Interviewer: The target is the sarcosine oxidase gamma subunit from Pseudomonadota: MLSSTNNTLEFNPVMQSPLHPFGLAAKQEKINDSKGAWVNEIPLLGYISLRGNSQNETFVNAVKSALNVALPTKPCSMIYTTWGSILWLSPDEWLIICKRDQRASLQQSLETGLTGIHSQVVDNSGGYTTVQLKGKNASDVLHHCTVYDLNMLQAGKVVGTTFGKLSLYLHQQDDGYSLVFRRSFADYIWRYLERSALPYGFGIAQLNDGQ

The starting design is a 73-residue minibinder: HHHHDWDDDLRDFRYFLERLPHDPELYSLFRMFYRRYLYGGDDDDFFIEDLSLEEMFRVFRGFRRWYWDFFLR

The predicted pose of the binder on its target:
Amino acid sequence: MLSSTNNTLEFNPVMQSPLHPFGLAAKQEKINDSKGAWVNEIPLLGYISLRGNSQNETFVNAVKSALNVALPTKPCSMIYTTWGSILWLSPDEWLIICKRDQRASLQQSLETGLTGIHSQVVDNSGGYTTVQLKGKNASDVLHHCTVYDLNMLQAGKVVGTTFGKLSLYLHQQDDGYSLVFRRSFADYIWRYLERSALPYGFGIAQLNDGQ
Amino acid sequence: HHHHDWDDDLRDFRYFLERLPHDPELYSLFRMFYRRYLYGGDDDDFFIEDLSLEEMFRVFRGFRRWYWDFFLR
């Protein structure tokens, strides 16, 4: 419990990720050949919603200065940074994903750098979560969940797509896929993913240190 | 791009429909356009697959114009 450190973290002493009710930490195991699909939540990342005009050089340059990286402005593009990633969601909207402990400084840098510039910077860290899907049948599982040919998805690209009866953002990451979705979708997305993986074997992958 | 009349728009629309299932970036952009710029709905409430061909054709004409204006000029 973190109650004695409230002024240091400025949080409730109990934080729960959207998929906390599934007890994933107790179910995780090392990836192995007995199952074709390996999944876990990457809990409690930071998520910052950024809006602004990508054709406004003042805005784009201010963000570049604040984050020390250039915004991805090509359609469906994303970039990785030393602290996380930036996903292009539309011509005027990005999702900045970071380690939890970096969100306050990134938020502050953006707010300071964008003073007087038509824009919006919102810490939405409580509104999203991320699931990684790996394994030899990862793409087969996604074909049951989405309507389109994922073999055409390239590294460095992020797409908004339907997933069952809801939607999410999907991109390649490492040797698998990253699924980024709203907190309120978490129960549905997880259960649908689990059902879709049954023919291949569904495993909950042990998270790496430093995640 | 070229002068458009009804027959030209239908030809372009048929080509678009043939591409859509095979191009996840095109699908993502079309969905984003419909949701954000034309319908105004939430990210999670909307399935373009539920549109009639007539509705999809009207959206397609707007999408093509928007894409040209935003990305090709």

How does it sit?

Designer: It has no reliable placement on the target. All structures and binding effects here are computed predictions, not measurements.

Interviewer: Each variant builds on the best design so far, the incumbent. Binder M32, in helix 2, has no defined contacts. True or false: M32G weakens binding.

Designer: True, predicted binding weakens. The binder remains unplaced, so contacts cannot explain why.

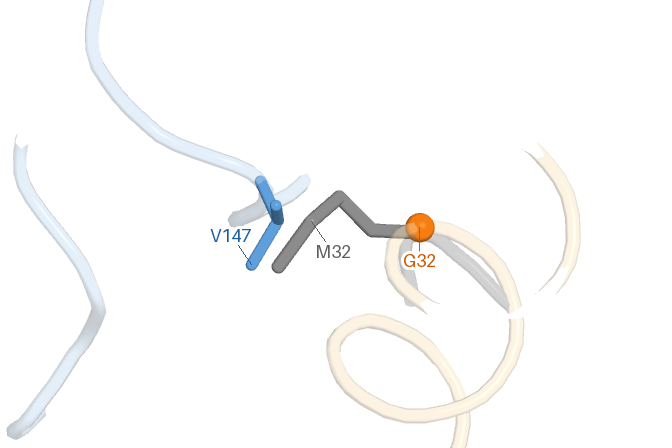
M32G near target V147, with the old binder overlaid on the new pose, the old side chain gray, the new residue orange and the target blue. Throughout, dashed lines are the polar contacts of just the one model drawn; only those that persist from model to model count as bonds in the text.

Interviewer: If we introduce F47L, at an equally unplaced loop residue, should we expect improvement?

Designer: Yes, improvement is expected, and this becomes the incumbent. The binder now docks, with L47 against target K165 and L166. Leucine may fit there better than a bulky ring.

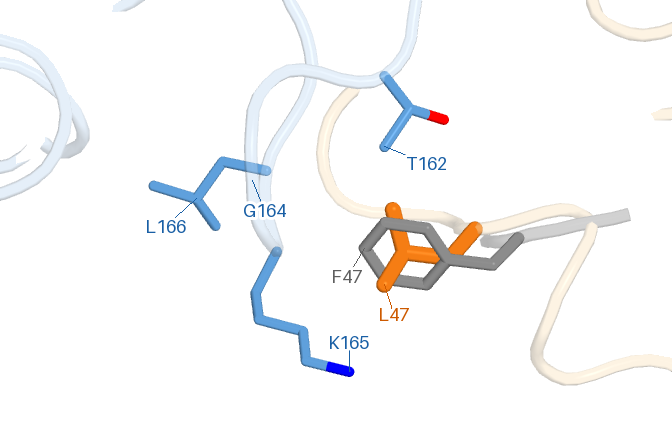
F47L with target T162, G164, K165 and L166.

Interviewer: Binder Y27 touches target Y148 and T161 and hydrogen-bonds to T162. S28 lies against V159 and G160, bonding to the latter's backbone. How does binding shift with Y27M, S28N and L47F?

Designer: Sharply downward, in the prediction, and the pose becomes uncertain. Undoing L47 could be enough, so the other edits cannot be judged separately.

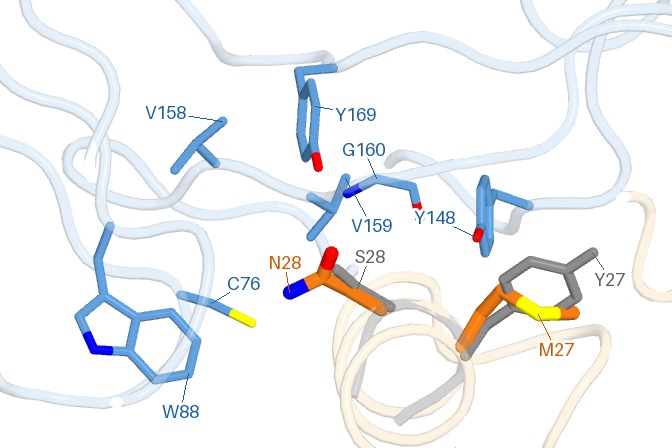
S28N and Y27M overlaid on the earlier pose, near target Y148, V159 and G160.

Interviewer: Binder R35 pairs with target E93, near the like-charged R51. D44 touches R182 and makes a backbone hydrogen bond to S167, while E49 grazes T162. Is binding diminished with R35K, D44E and E49F?

Designer: Yes, predicted binding is greatly diminished, with no dependable pose. Disturbed polar contacts may contribute, but no edit is isolated.

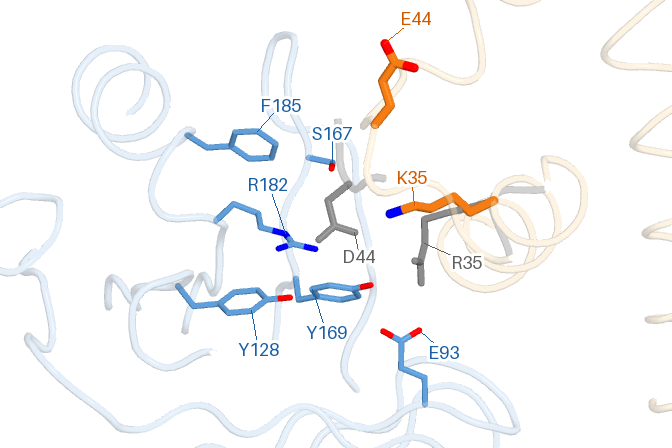
D44E and R35K overlaid on the earlier pose, near target E93, S167 and R182.

Interviewer: Binder L20 brushes target Y148, and Y37 skims P91 and D92. Would L20Y and Y37L, with D44T, tighten or loosen the grip?

Designer: Loosen it considerably, by prediction. Docking becomes unreliable, and any of the three could be responsible.

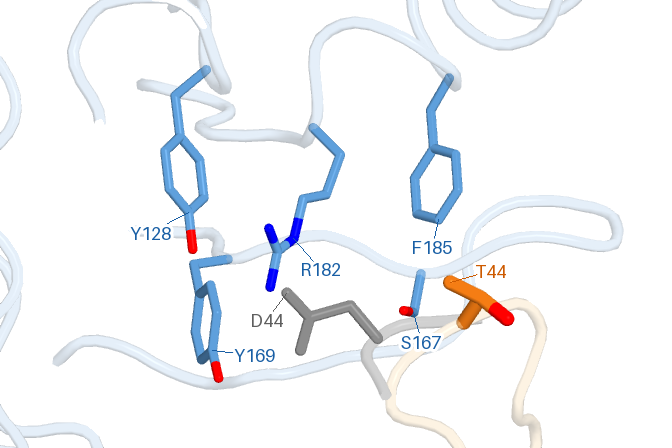
D44T overlaid on the earlier pose, near target S167 and R182.

Interviewer: Binder E25 rests against target C76 and forms a salt bridge with K157. True or false: E25Q weakens binding.

Designer: True, modelled binding is far weaker, without a settled pose. Glutamine keeps the shape but drops the charge, suggesting that pairing with K157 matters.

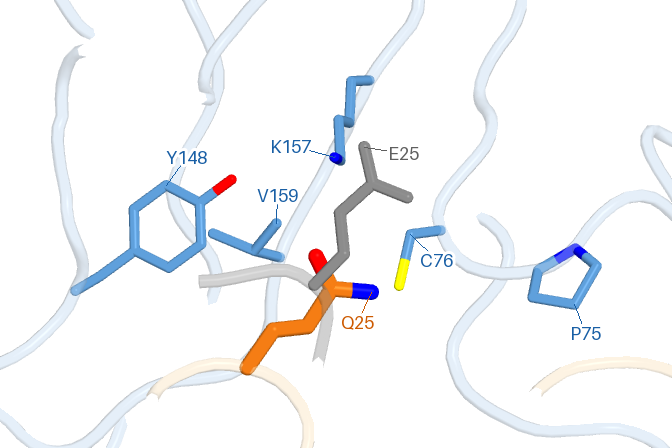
E25Q with target C76 and K157.

Interviewer: If we introduce D44L alone, replacing the aspartate beside target S167 and R182, should we expect improvement?

Designer: No, expect a steep decline and no clear placement. A hydrophobic side chain probably suits these polar neighbours poorly.

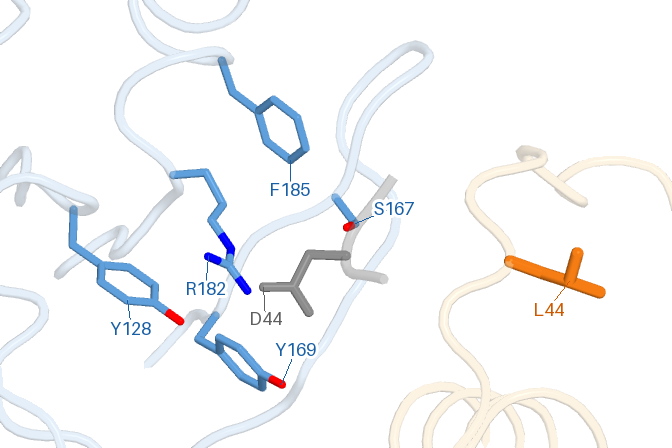
D44L overlaid on the earlier pose, near target S167 and R182.

Interviewer: Binder L10, Y39 and L53, one in each helix, make no lasting target contact. How does binding shift with L10R, Y39R and L53D?

Designer: Predicted binding shifts upward, and all three join the incumbent. The new residues also stay off the target, and binder D45 loses its packing against F185, so contacts don't explain the gain.

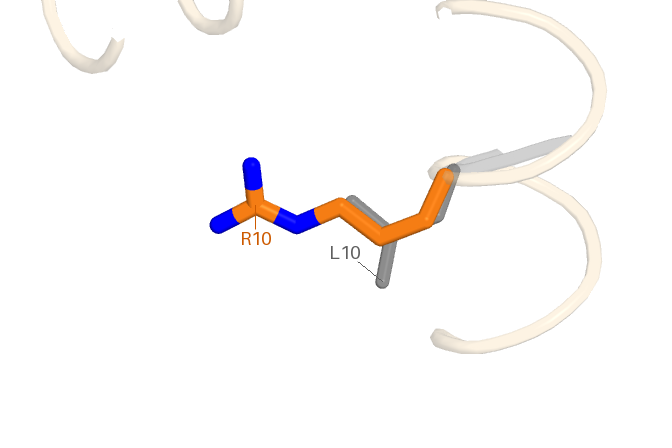
L10R, with no target residue close enough to draw.

Interviewer: Binder M32 now lies against target S90 and P91. Is binding diminished with M32G here?

Designer: Yes, it is predicted to diminish. Glycine loses that packing, probably leaving a gap. Binder D44 also loses a salt bridge to R182, although F70 reaches target Q55.

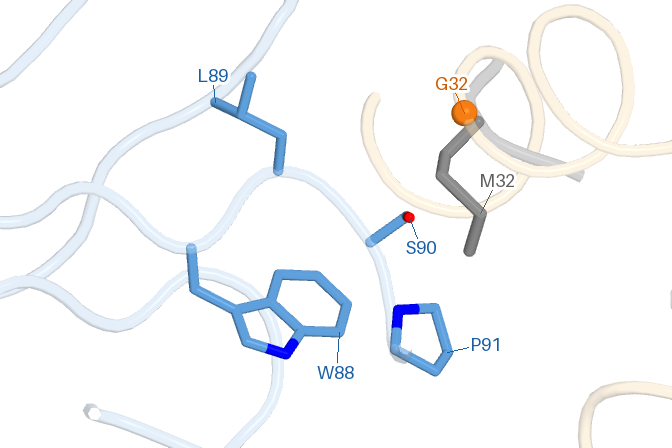
M32G with target W88, L89, S90 and P91.

Interviewer: Binder L29 nestles against target P75, C76 and W88. Would L29A with M32A tighten or loosen the grip?

Designer: The computed grip loosens greatly. A29 only grazes P75 and C76, A32 meets W88 and S90, and binder P21 loses its backbone bond to target D149. New contacts from binder R36 and W66 apparently cannot replace two larger hydrophobic side chains.

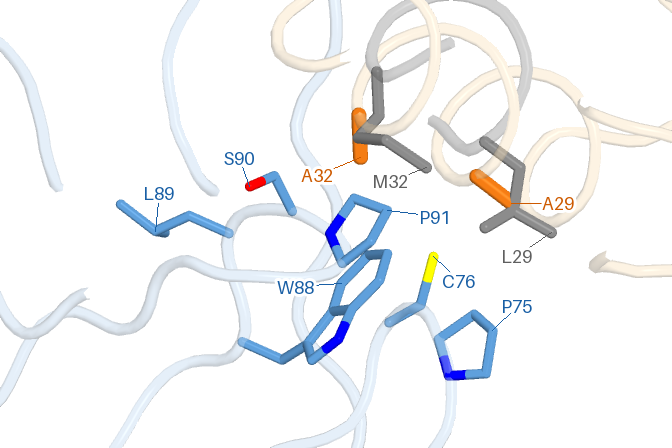
M32A and L29A with target P75, C76, W88 and S90.

Interviewer: Back to binder L20, in helix 1, just brushing target Y148. True or false: L20F weakens binding.

Designer: True, it is predicted weaker. F20 finds no steady partner. Binder P24 gains contact with Y148, but P21's bond to D149 and R35's bridge to E93 disappear, perhaps because the ring nudges the helices.

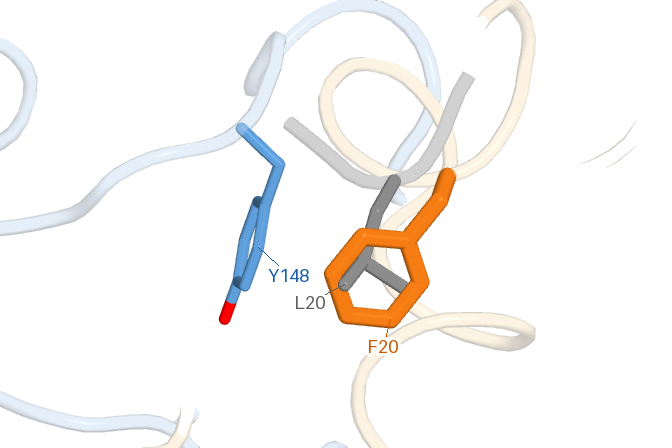
L20F with target Y148.

Interviewer: Binder W66, in helix 3, lightly touches target P91. If we introduce W66M, should we expect improvement?

Designer: No, expect a large decline, with docking in doubt. So slight a contact hardly explains that; the tryptophan may support the binder's own fold.

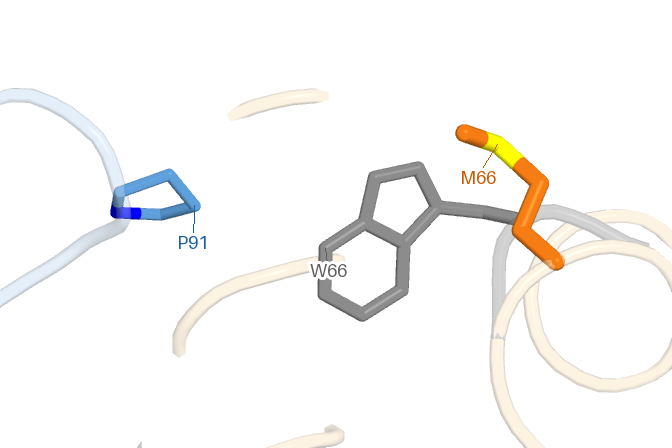
W66M overlaid on the earlier pose, near target P91.

Interviewer: Binder D45, in the loop, now only skims target F185. How does binding shift with D45G?

Designer: Upward, by prediction, giving a new incumbent. G45 lightly touches target K165, L166, S167 and F185, and binder Y27 gains packing against T162. Glycine may let the loop settle along this strand. D44 loses its bonds to S167 and R182, so those seem dispensable here.

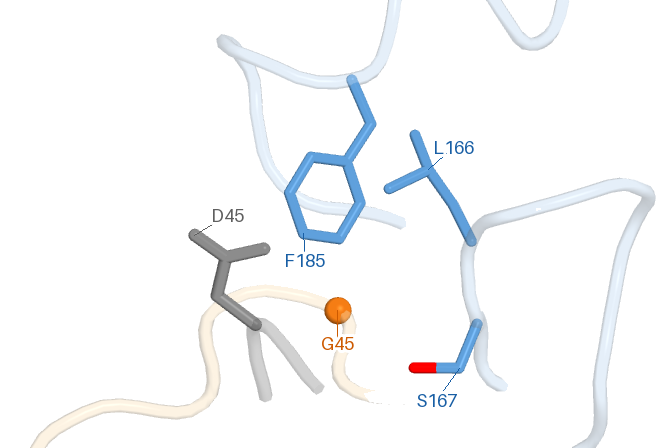
D45G with target L166, S167 and F185.

Interviewer: Binder L29 still covers target P75, C76 and W88. Is binding diminished with L29A alone?

Designer: Yes, modelled binding falls steeply. Alanine scarcely reaches those residues, and the pose shifts. Binder M32 gains contacts, but Y27 loses packing against T161 and T162, and P21 loses its D149 bond. Leucine's bulk probably anchors helix 2.

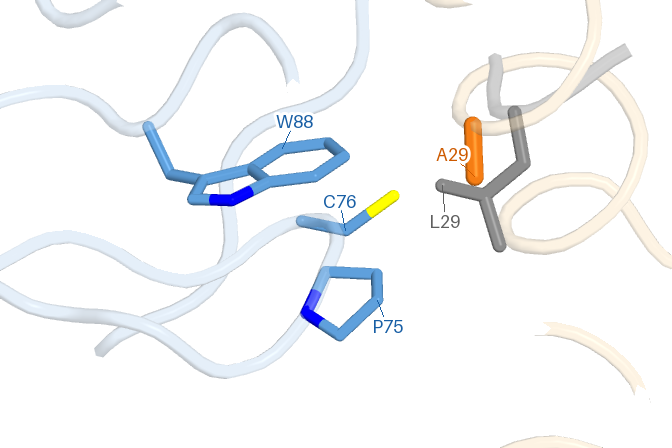
L29A with target P75, C76 and W88.

Interviewer: In this incumbent, binder M32 still meets target S90 and P91. Would M32G tighten or loosen the grip?

Designer: Loosen it, the prediction says. Those contacts vanish again, with no other contact changes. Lost packing is a likely cause, though glycine may also destabilize the helix, which would fit the decline in the undocked starting design.

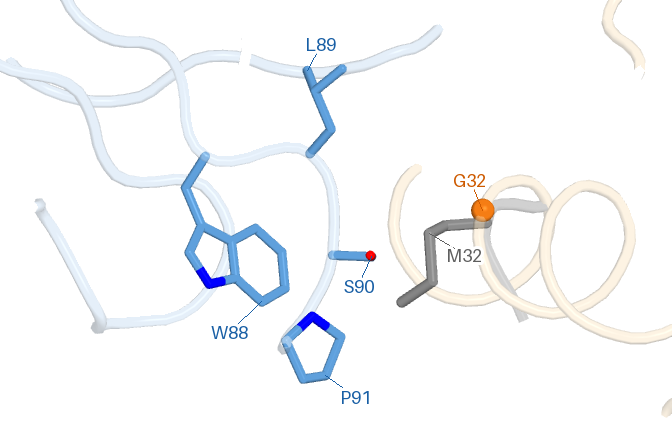
M32G beside target S90 and P91.

Interviewer: In helix 3, binder M56 has no stable target contact, and F70 rests on target P91. True or false: M56R with F70N weakens binding.

Designer: False, predicted binding strengthens, and both are kept. Neither new residue holds the target, while binder R31 gains contact with S167. The benefit may be indirect, and neither edit can take sole credit.

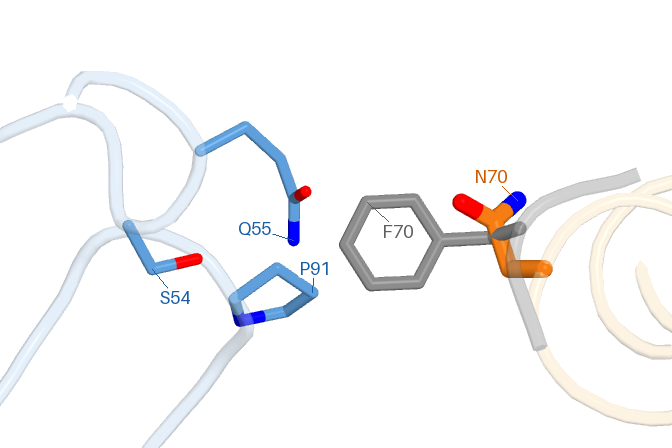
F70N with target S54, Q55 and P91.

Interviewer: Which design is best overall?

Designer: That variant, carrying L10R, Y39R, D45G, F47L, L53D, M56R and F70N. It has a confidently modelled interface and is predicted to bind far better than the start: HHHHDWDDDRRDFRYFLERLPHDPELYSLFRMFYRRYLRGGDDDGFLIEDLSDEERFRVFRGFRRWYWDNFLR

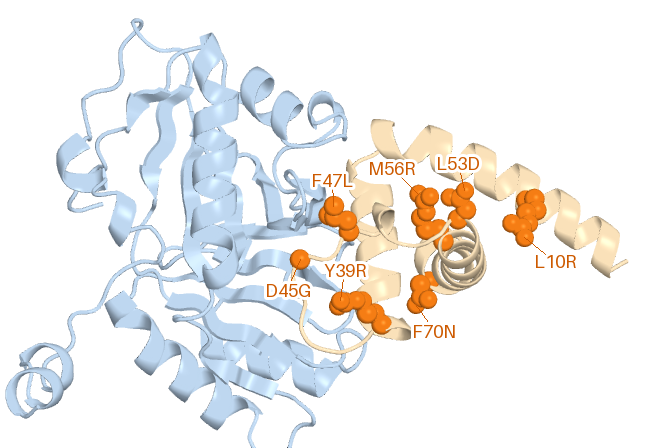
The final complex, with the target pale blue, the binder pale orange and side chains that differ from the start as orange spheres.

Interviewer: What does this target want from a binder?

Designer: The predictions favor an interface built on helix 2, with sizeable hydrophobic side chains at its centre: L29 against target P75, C76 and W88, and M32 against S90 and P91. Alongside, aromatic Y27 covers target Y148, T161 and T162, and small S28 bonds to the G160 backbone. Complementary charges flank these, with binder E25 meeting K157, R35 meeting E93, and R36 meeting D92 and E93.

In the binder's loop, they favor glycine at 45, whose backbone bonds to target S167 in the final design, and leucine at 47, against T162, K165 and L166. They disfavor shrinking L29 or M32, neutralizing E25, placing leucine at 44 or phenylalanine at 20 or 47, and trading W66 for methionine.